D22 is the only acid in a patch that is otherwise greasy, polar or positively charged, so it stands out on this face of the target, a DsrE/DsrF-like family protein from Bacteroidota. The rest of the site is mostly a helix lined with leucines, running from R2 to A18. A loop follows through Q19, Q20, P21, D22, V24 and L27, and R55, P59, N60 and K92 lie at the edge. The binder is a 65-residue minibinder: two helices joined by a short loop around position 31. In the starting model, helix 1 lays M2, L6, I10, L13 and I17 along the leucine-rich helix, while helix 2 adds L37, L51, Q55 and V58, with K36 paired to D22. Everything below is computed: a structure prediction model's interface score, not a laboratory assay, decides whether a mutant counts as better or worse, and the poses are predicted too.

Target sequence: MRTSLLILLVCLSANLLAQQPDGVVDLKPHKIVMQFSDGDSLSQASVVGQVKNIRTAWPNAEVEVVCHGPGLDLLISKTSKASAQVAEWSSKGVVFAACSNTMKRRNVKGEDLLKASKVVPSAMIELTLKQEDNWAYVKAGH

Starting binder, the first template: SMEKELIEIIKKLNIKIEKRIKDLERIIELFPGDGKLVAESEKQIRQSMLLLKIQKIVIKIYESE

Backbone model:
């Protein structure tokens, strides 16, 4: 009896997972890594807008924005012009990565970053590892 | 045992069911004006949440001896 119940539950789970809503929505978990190196306010607005457009078109997309050089300004509390949007998209699973090498060169400490930020050792290494793991690369902003 | 193996399978399926619920919620958020898609998505969320609740209770019972 107990084994039969468990088998039934497995079958019900499989049937439920096989259903799809009607309509055309691309639910594939596209994986996209974005390189962001521009610090100006228009570029900051552009990259968060690009994130919104990607997640609108592909609601299950895994998105990471790798910020380095001047692009670190997006993730620094004092210089960010899009901190609300960074927090919003981070709460929805978008990763905003801060390059540790850039932080060192610019004397930026972890406490200077937006809470949503994830520190990575090197933007170039992070971009490489993601592409090796089948993430599509996109240059954000300029 | 077979029961222990089936419980582990159900735990893995629960992870997939939780992800599916989030996917359906995202569809509703993105396409709120598509009444047919929203209604079907809400129906599937209700079915998924019920099964998830039942399976979590069953797991708890089997693991408590």
């Amino acid at each position: 009896m107990r084994t039969s119940l468990l088998i039934l539950l497995v079958c019900l789970s499989a049937n439920l997972l096989a259903q799809q809503p009607d309509g055309v929505v691309d639910l594939k978990p596209h994986k996209i890594v974005m390189q962001f190196s521009d610090g100006d306010s228009l570029s900051q607005a552009s990259v968060v807008g690009q994130v919104k457009n990607i997640r609108t078109a592909w609601p299950n997309a895994e998105v990471e924005v790798v910020c380095h050089g001047p692009g670190l300004d997006l993730l620094i509390s004092k210089t960010s012009k899009a901190s609300a949007q960074v927090a919003e998209w981070s709460s929805k699973g978008v990763v905003f990565a801060a390059c540790s090498n850039t932080m060192k060169r610019r004397n930026v400490k972890g406490e200077d970053l937006l809470k949503a930020s994830k520190v990575v050792p090197s933007a170039m290494i992070e971009l490489t590892l993601k592409q090796e793991d089948n993430w599509a690369y996109v240059k954000a902003g300029h | 045992s077979m029961e222990k193996e089936l419980i582990e399978i159900i735990k893995k399926l629960n992870i997939k069911i939780e992800k599916r619920i989030k996917d359906l919620e995202r569809i509703i958020e993105l396409f709120p004006g598509d009444g047919k898609l929203v209604a079907e998505s809400e129906k599937q969320i209700r079915q998924s949440m019920l099964l998830l609740k039942i399976q979590k209770i069953v797991i708890k019972i089997y693991e408590s001896e």

The first mutant carries R20K, late in helix 1. For the R20K variant, the predicted strength of binding grows, and K20 enters the template. R20 touches the target's L16 and L17 and hydrogen-bonds to the backbone of Q19. K20 keeps L17 and the Q19 bond, and adds a bond to the backbone of L16. Both side chains are positive, so the gain probably comes from lysine's slimmer shape rather than from charge.

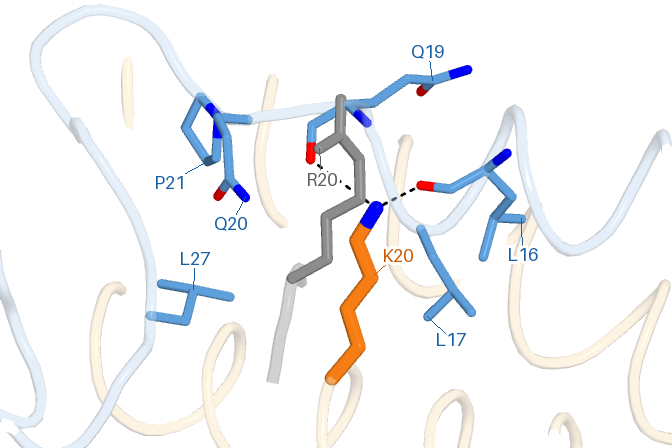
Close-up of R20K, with the old side chain in gray, the new one in orange and target residues L16, L17, Q19, Q20, P21 and L27 in blue. Here and below, any dashes link polar atoms that lie close in one sampled model; the discussion ignores those that don't recur across predictions.

The next swap is I27V, further along helix 1. What happens to modelled binding with I27V is that it goes down, and the template keeps I27. Isoleucine rests against the target's L27 and P59; valine touches V25 instead, and D23 loses its contact with L27. Valine is smaller, which may leave the L27 and P59 surface less well covered.

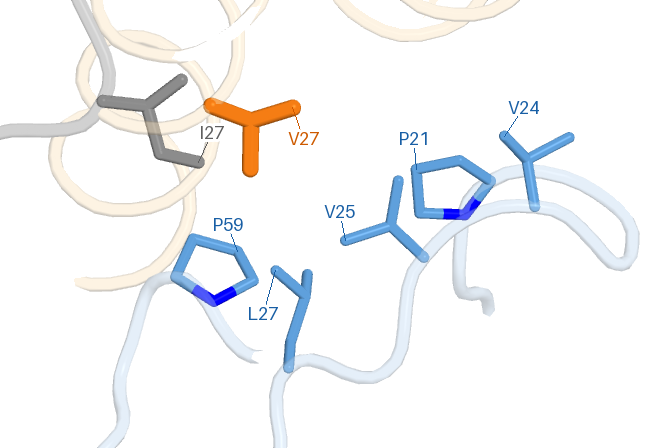
Close-up of I27V, with target residues P21, V24, V25, L27 and P59 drawn.

F31I/E40Q/Q44M/L51I changes the loop and three positions on helix 2. For the binder carrying these four swaps, the predicted association with the target is on par with the running best, and none is adopted. I31 still touches R55 and adds P59. Q40 keeps the side-chain hydrogen bond to the backbone of D22. M44 reaches Q20 and P21 as well as Q19, whereas I51 trades L12 and S13 for L16. Gains and losses may offset one another, but the set cannot be separated.

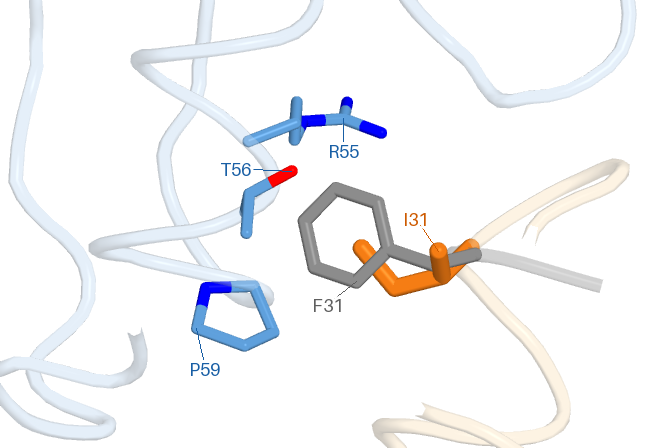
Close-up of F31I, with the old binder laid onto the new pose and target residues R55, T56 and P59 drawn.

L13I/F31Y/L37F/Q55R spans both helices and the loop. For this variant, the computed strength of binding shrinks greatly, and the template stands. Before the swaps, L13 touches V10 and S13, F31 touches R55, L37 touches P21, and Q55 sits on L9 with a hydrogen bond to S13. Afterwards the model settles on no dependable pose, so there are no new contacts to read. Q55R puts a positive charge beside greasy L9, which may hurt, but the blame cannot be assigned.

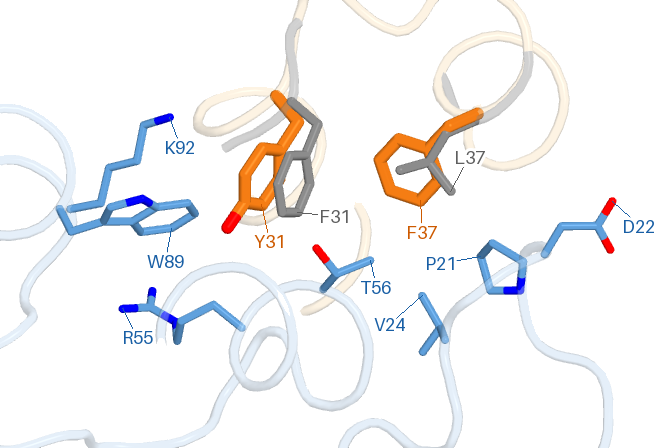
Close-up of F31Y and L37F, with the variant laid onto the earlier design's pose and target residues P21, D22, V24, R55, T56, W89 and K92 drawn.

K20Q/R26F/E40M/L51S follows. What happens to predicted binding with these swaps is that it goes down sharply, so all four are dropped. In the template K20 bonds to the backbones of L16 and Q19, R26 touches N60, E40 bonds to the backbone of D22, and L51 covers L12 and S13. The mutant's pose is again unreliable. Serine is too short to cover what leucine does, a plausible part of the loss but not an isolated one.

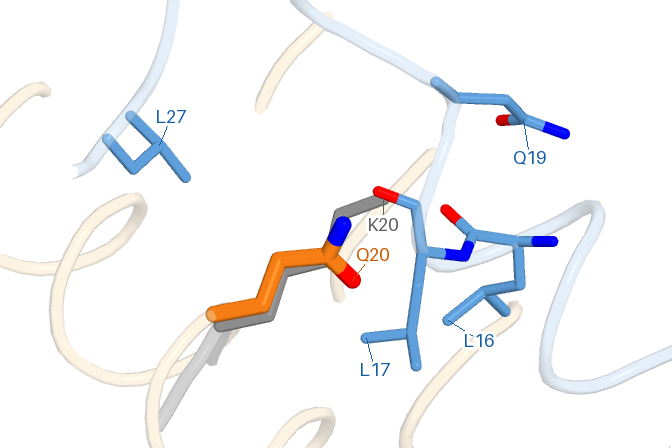
Close-up of K20Q, with the variant laid onto the earlier design's pose and target residues L16, L17, Q19 and L27 drawn.

Q44L is a single swap in helix 2, opposite the target's loop. For the binder carrying Q44L, the expected association with the target is on par with the running best, and Q44 stays for now. Glutamine touches only Q19; leucine also reaches Q20 and P21. Elsewhere, S48 loses L16, and K20 bonds to the backbone of L17 instead of L16. The wider greasy contact may simply be balanced by these shifts.

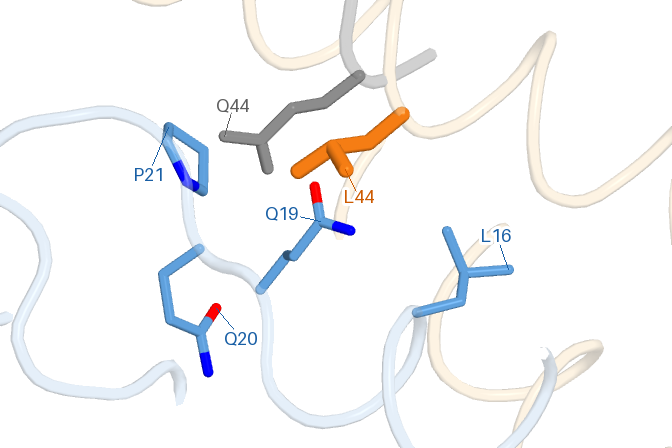
Close-up of Q44L, with target residues L16, Q19, Q20 and P21 drawn.

E3R/L6F/K20S/K36S works mostly on helix 1. For this variant, the predicted strength of binding shrinks by a wide margin, and the template is untouched. E3 lies against L6 of the target, near R2; the binder's own L6 touches the target's L6 and I7; K20 holds the loop backbone; K36 only grazes D22. No trustworthy pose replaces these contacts. E3R would set like charges near each other at R2, a likely but unproven contributor.

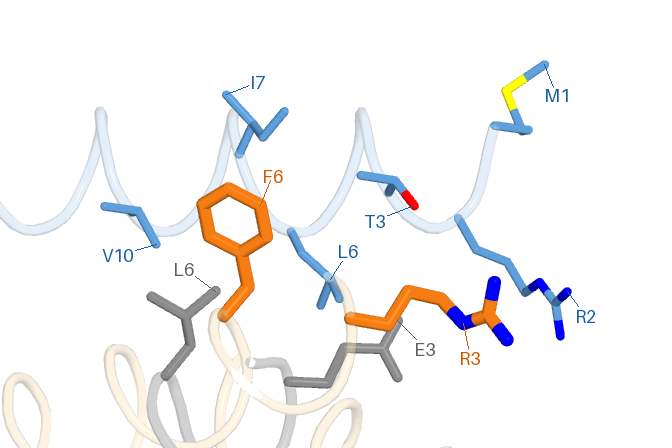
Close-up of L6F and E3R, with target residues M1, R2, T3, L6, I7 and V10 drawn.

I27A returns to helix 1. What happens to modelled binding with I27A is that it goes down, and I27 remains. Isoleucine's contacts with L27 and P59 shrink to a faint touch on L27, and both D23 to L27 and S48 to L16 are lost. As with valine, the likeliest reason is lost greasy surface.

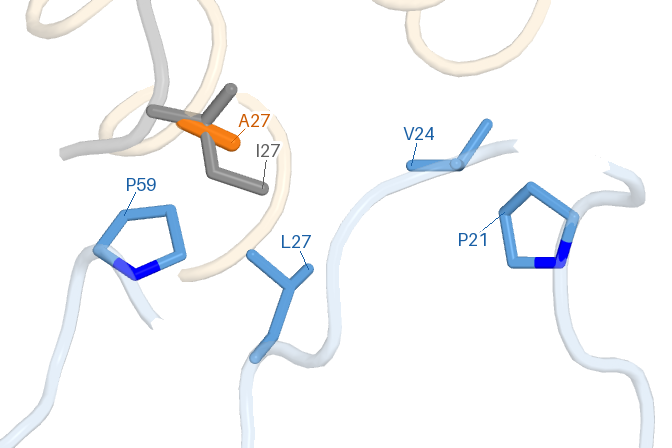
Close-up of I27A, with target residues P21, V24, L27 and P59 drawn.

E3L/D23A/L37F/E65K touches both ends of the binder. For the binder carrying these swaps, the computed association is strongly disfavored relative to the running best, and none is kept. E3 contacts L6, D23 contacts L27, L37 contacts P21, and E65 has no lasting contact in the template. The new pose cannot be relied on. E3L removes a negative charge near R2, which may matter, though three other changes come with it.

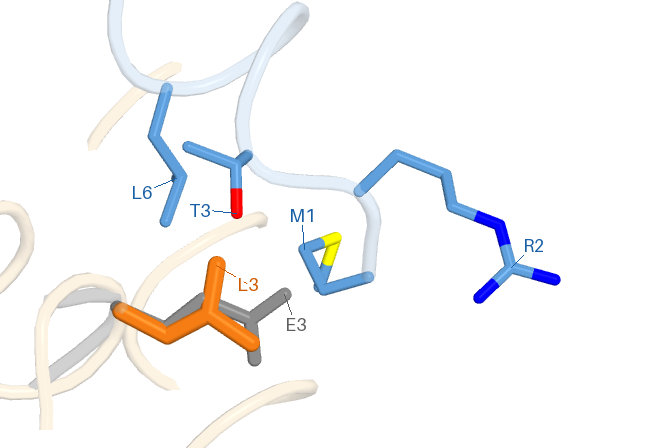
Close-up of E3L, with the variant laid onto the earlier design's pose and target residues M1, R2, T3 and L6 drawn.

I27A/F31N/Q44L/S48A combines two swaps already seen alone with two new ones. For this variant, the predicted strength of binding grows greatly, and all four join K20 in the template. N31 replaces F31's contact with R55 by hydrogen bonds to R55 and to the backbone of P59. L44 spreads over Q19, Q20 and P21, A48 still touches L16, and the backbones of D23 and A27 now bond to N60. I27A alone is predicted worse and Q44L alone neutral, so the gain probably involves F31N, S48A or the combination; the polar N31 suits this edge, but no mutant isolates it.

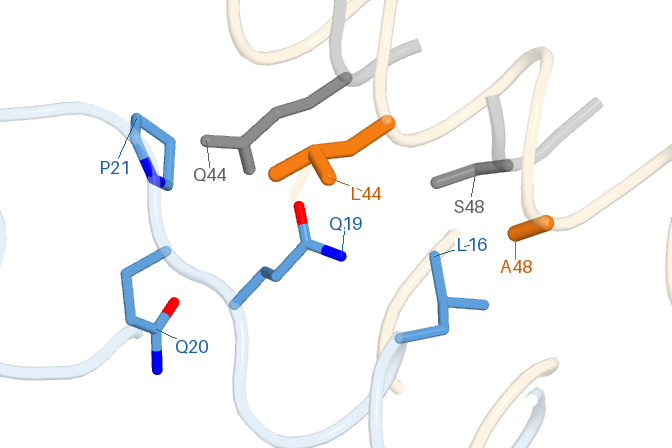
Close-up of Q44L and S48A, with target residues L16, Q19, Q20 and P21 drawn.

L30F sits at the end of helix 1. What happens to predicted binding with L30F is that it goes down steeply, and L30 is retained. Yet F30 keeps the backbone hydrogen bond to R55 and the contact with N60, and even adds side-chain contact with R55. The contacts do not explain the drop; the bulk of the aromatic ring is one possible cause.

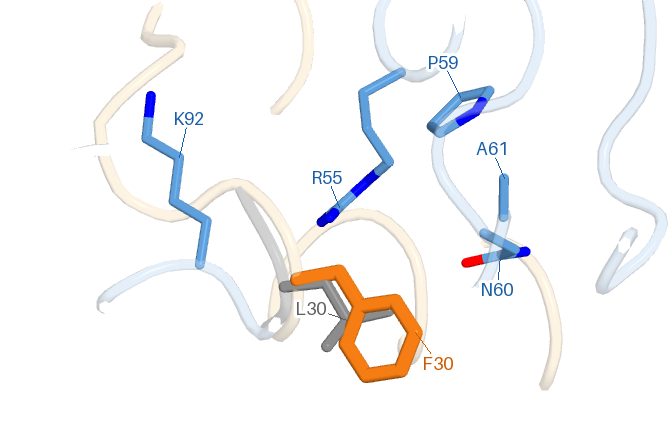
Close-up of L30F, with target residues R55, P59, N60, A61 and K92 drawn.

L37A trims the start of helix 2. For the binder carrying L37A, the modelled association is strongly disfavored relative to the running best, and L37 stays. Leucine covers P21 and P59; alanine has only a marginal touch on D22, and the backbone bonds from D23 and A27 to N60 vanish. Lost greasy surface against the two prolines is the likely reason.

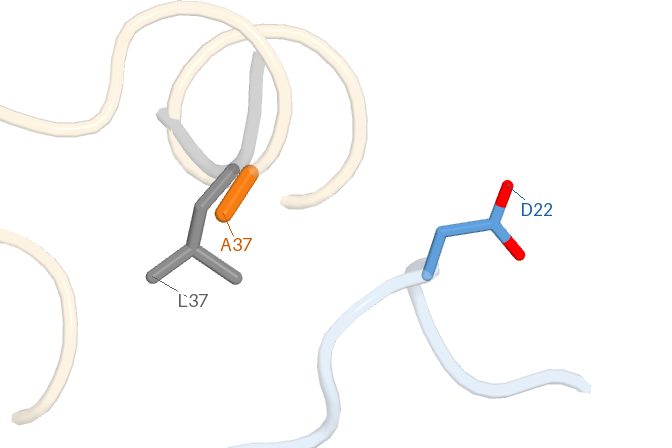
Close-up of L37A, with the old binder laid onto the new pose and target residue D22 drawn.

V58I lies near the end of helix 2. For the V58I variant, the predicted strength of binding persists, and V58 is kept. Both side chains touch L5 and L9. One greasy residue replaces another of similar size, which fits the lack of change.

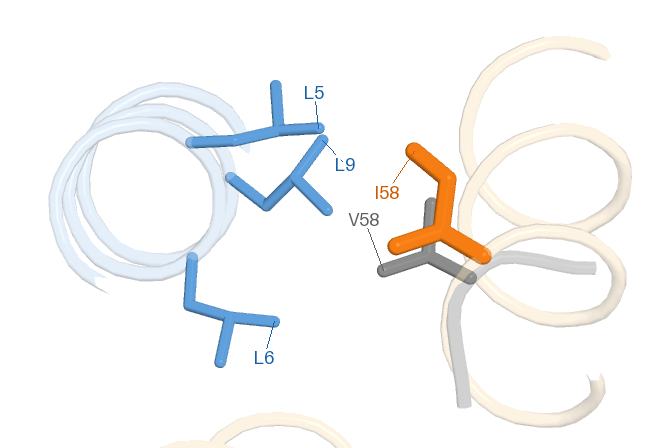
Close-up of V58I, with target residues L5, L6 and L9 drawn.

L44W revisits the position facing the loop. What happens to computed binding with L44W is that it goes down a great deal, so L44 remains. Tryptophan touches L16 and P21 and bonds to the backbone of L16, but gives up Q19 and Q20, while K20 loses its bonds to the backbones of L16 and L17. The large ring probably crowds a place where leucine fits.

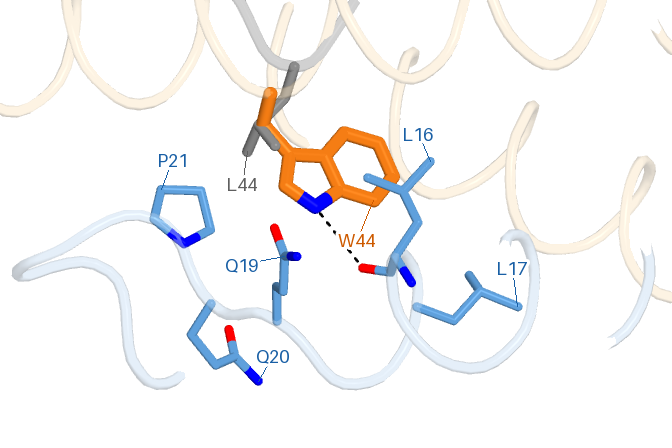
Close-up of L44W, with target residues L16, L17, Q19, Q20 and P21 drawn.

D23N/R26F/L51G/Y62H scatters changes over both helices. For the binder carrying them, the expected association is heavily disfavored relative to the running best, and the template holds. D23 touches L27 and bonds through its backbone to N60, R26 touches N60, L51 covers L12, S13 and L16, and Y62 lies on R2. The mutant gives no pose worth reading. L51G strips a greasy side chain from the center, a probable but unisolated cost.

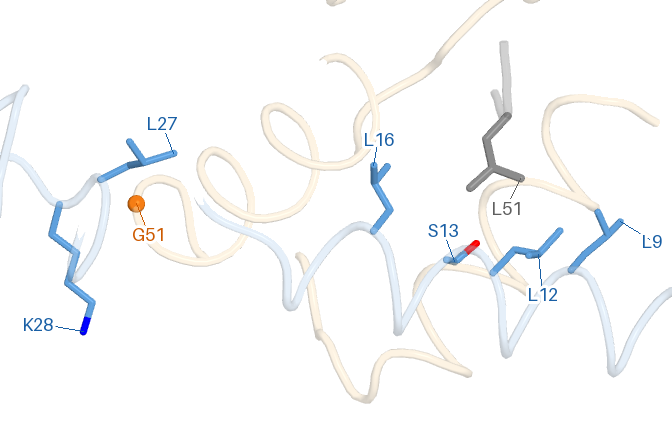
Close-up of L51G, with the variant laid onto the earlier design's pose and target residues L9, L12, S13, L16, L27 and K28 drawn.

R26Q/L30H/E40K/L51W is another set of four. For this variant, the predicted strength of binding shrinks, and nothing is carried forward. Q26 hardly reaches N60, while H30 gains a hydrogen bond to it. W51 touches L9, L12 and L16 and bonds to S13. K40 keeps P21 but loses D22, and K36 loses its salt bridge with D22. Weaker engagement of that acid may contribute, though the swaps cannot be told apart.

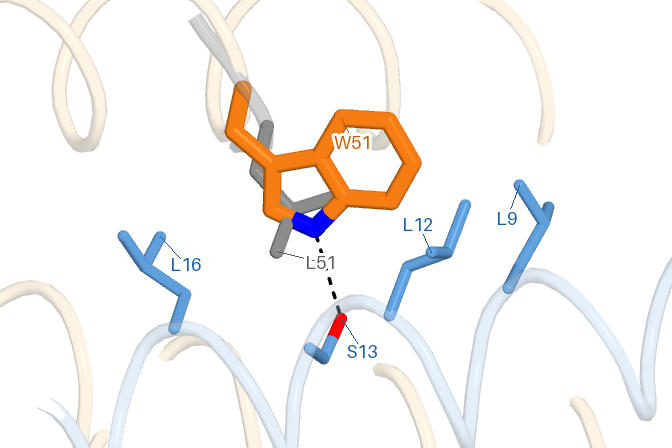
Close-up of L51W, with target residues L9, L12, S13 and L16 drawn.

L51Q tests the same central position alone. What happens to modelled binding with L51Q is that it stays put, and L51 is kept. Glutamine gives up L12 but holds L16 and hydrogen-bonds to S13. That polar bond may offset the lost greasy contact, even as I17 lets go of S13 and V58 of L5.

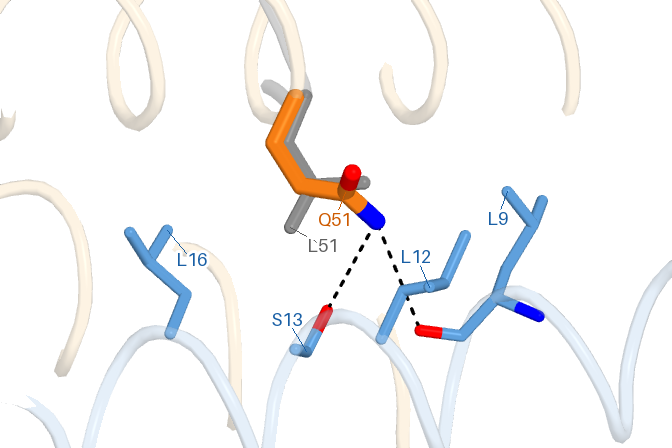
Close-up of L51Q, with target residues L9, L12, S13 and L16 drawn.

The overall best is therefore the template carrying R20K/I27A/F31N/Q44L/S48A, predicted to be far better than the starting design.

Final binder: SMEKELIEIIKKLNIKIEKKIKDLERAIELNPGDGKLVAESEKLIRQAMLLLKIQKIVIKIYESE

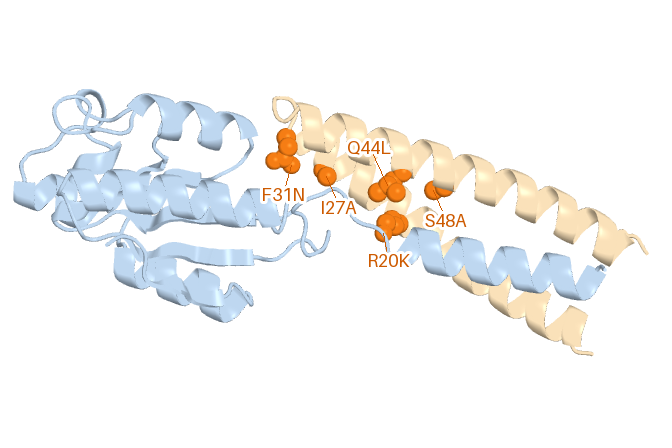
The whole final complex, with the target in pale blue, the binder in pale orange and the side chains that differ from the start as orange spheres.

What this target wants, as far as the predictions show, is a greasy stripe with polar ends. Helix 1 supplies L6, I10, L13 and I17 against the leucine-rich helix, though single swaps do not test them. On helix 2, L37 is the clearest requirement: it needs a side chain large enough to cover P21 and P59, and alanine is strongly disfavored. Position 58 accepts valine or isoleucine. Position 51 accepts leucine or glutamine, while serine and glycine appear only in failing sets. Position 44 takes glutamine or leucine about equally, but not tryptophan, and position 30 favors leucine over phenylalanine.

Around the loop, the predictions favor lysine over arginine at 20, where it bonds to the target's backbone. Asparagine at 31 looks promising beside R55 and P59, but is seen only in company. Position 27 depends on context: isoleucine beats valine and alanine in the earlier template, yet alanine belongs to the best design. Charge should complement the target, with K36 facing D22 and E3 facing R2; swaps that remove or reverse those charges fare badly, but always alongside others. The safest course is to avoid bulky rings at 30 and 44, and to avoid trimming 37.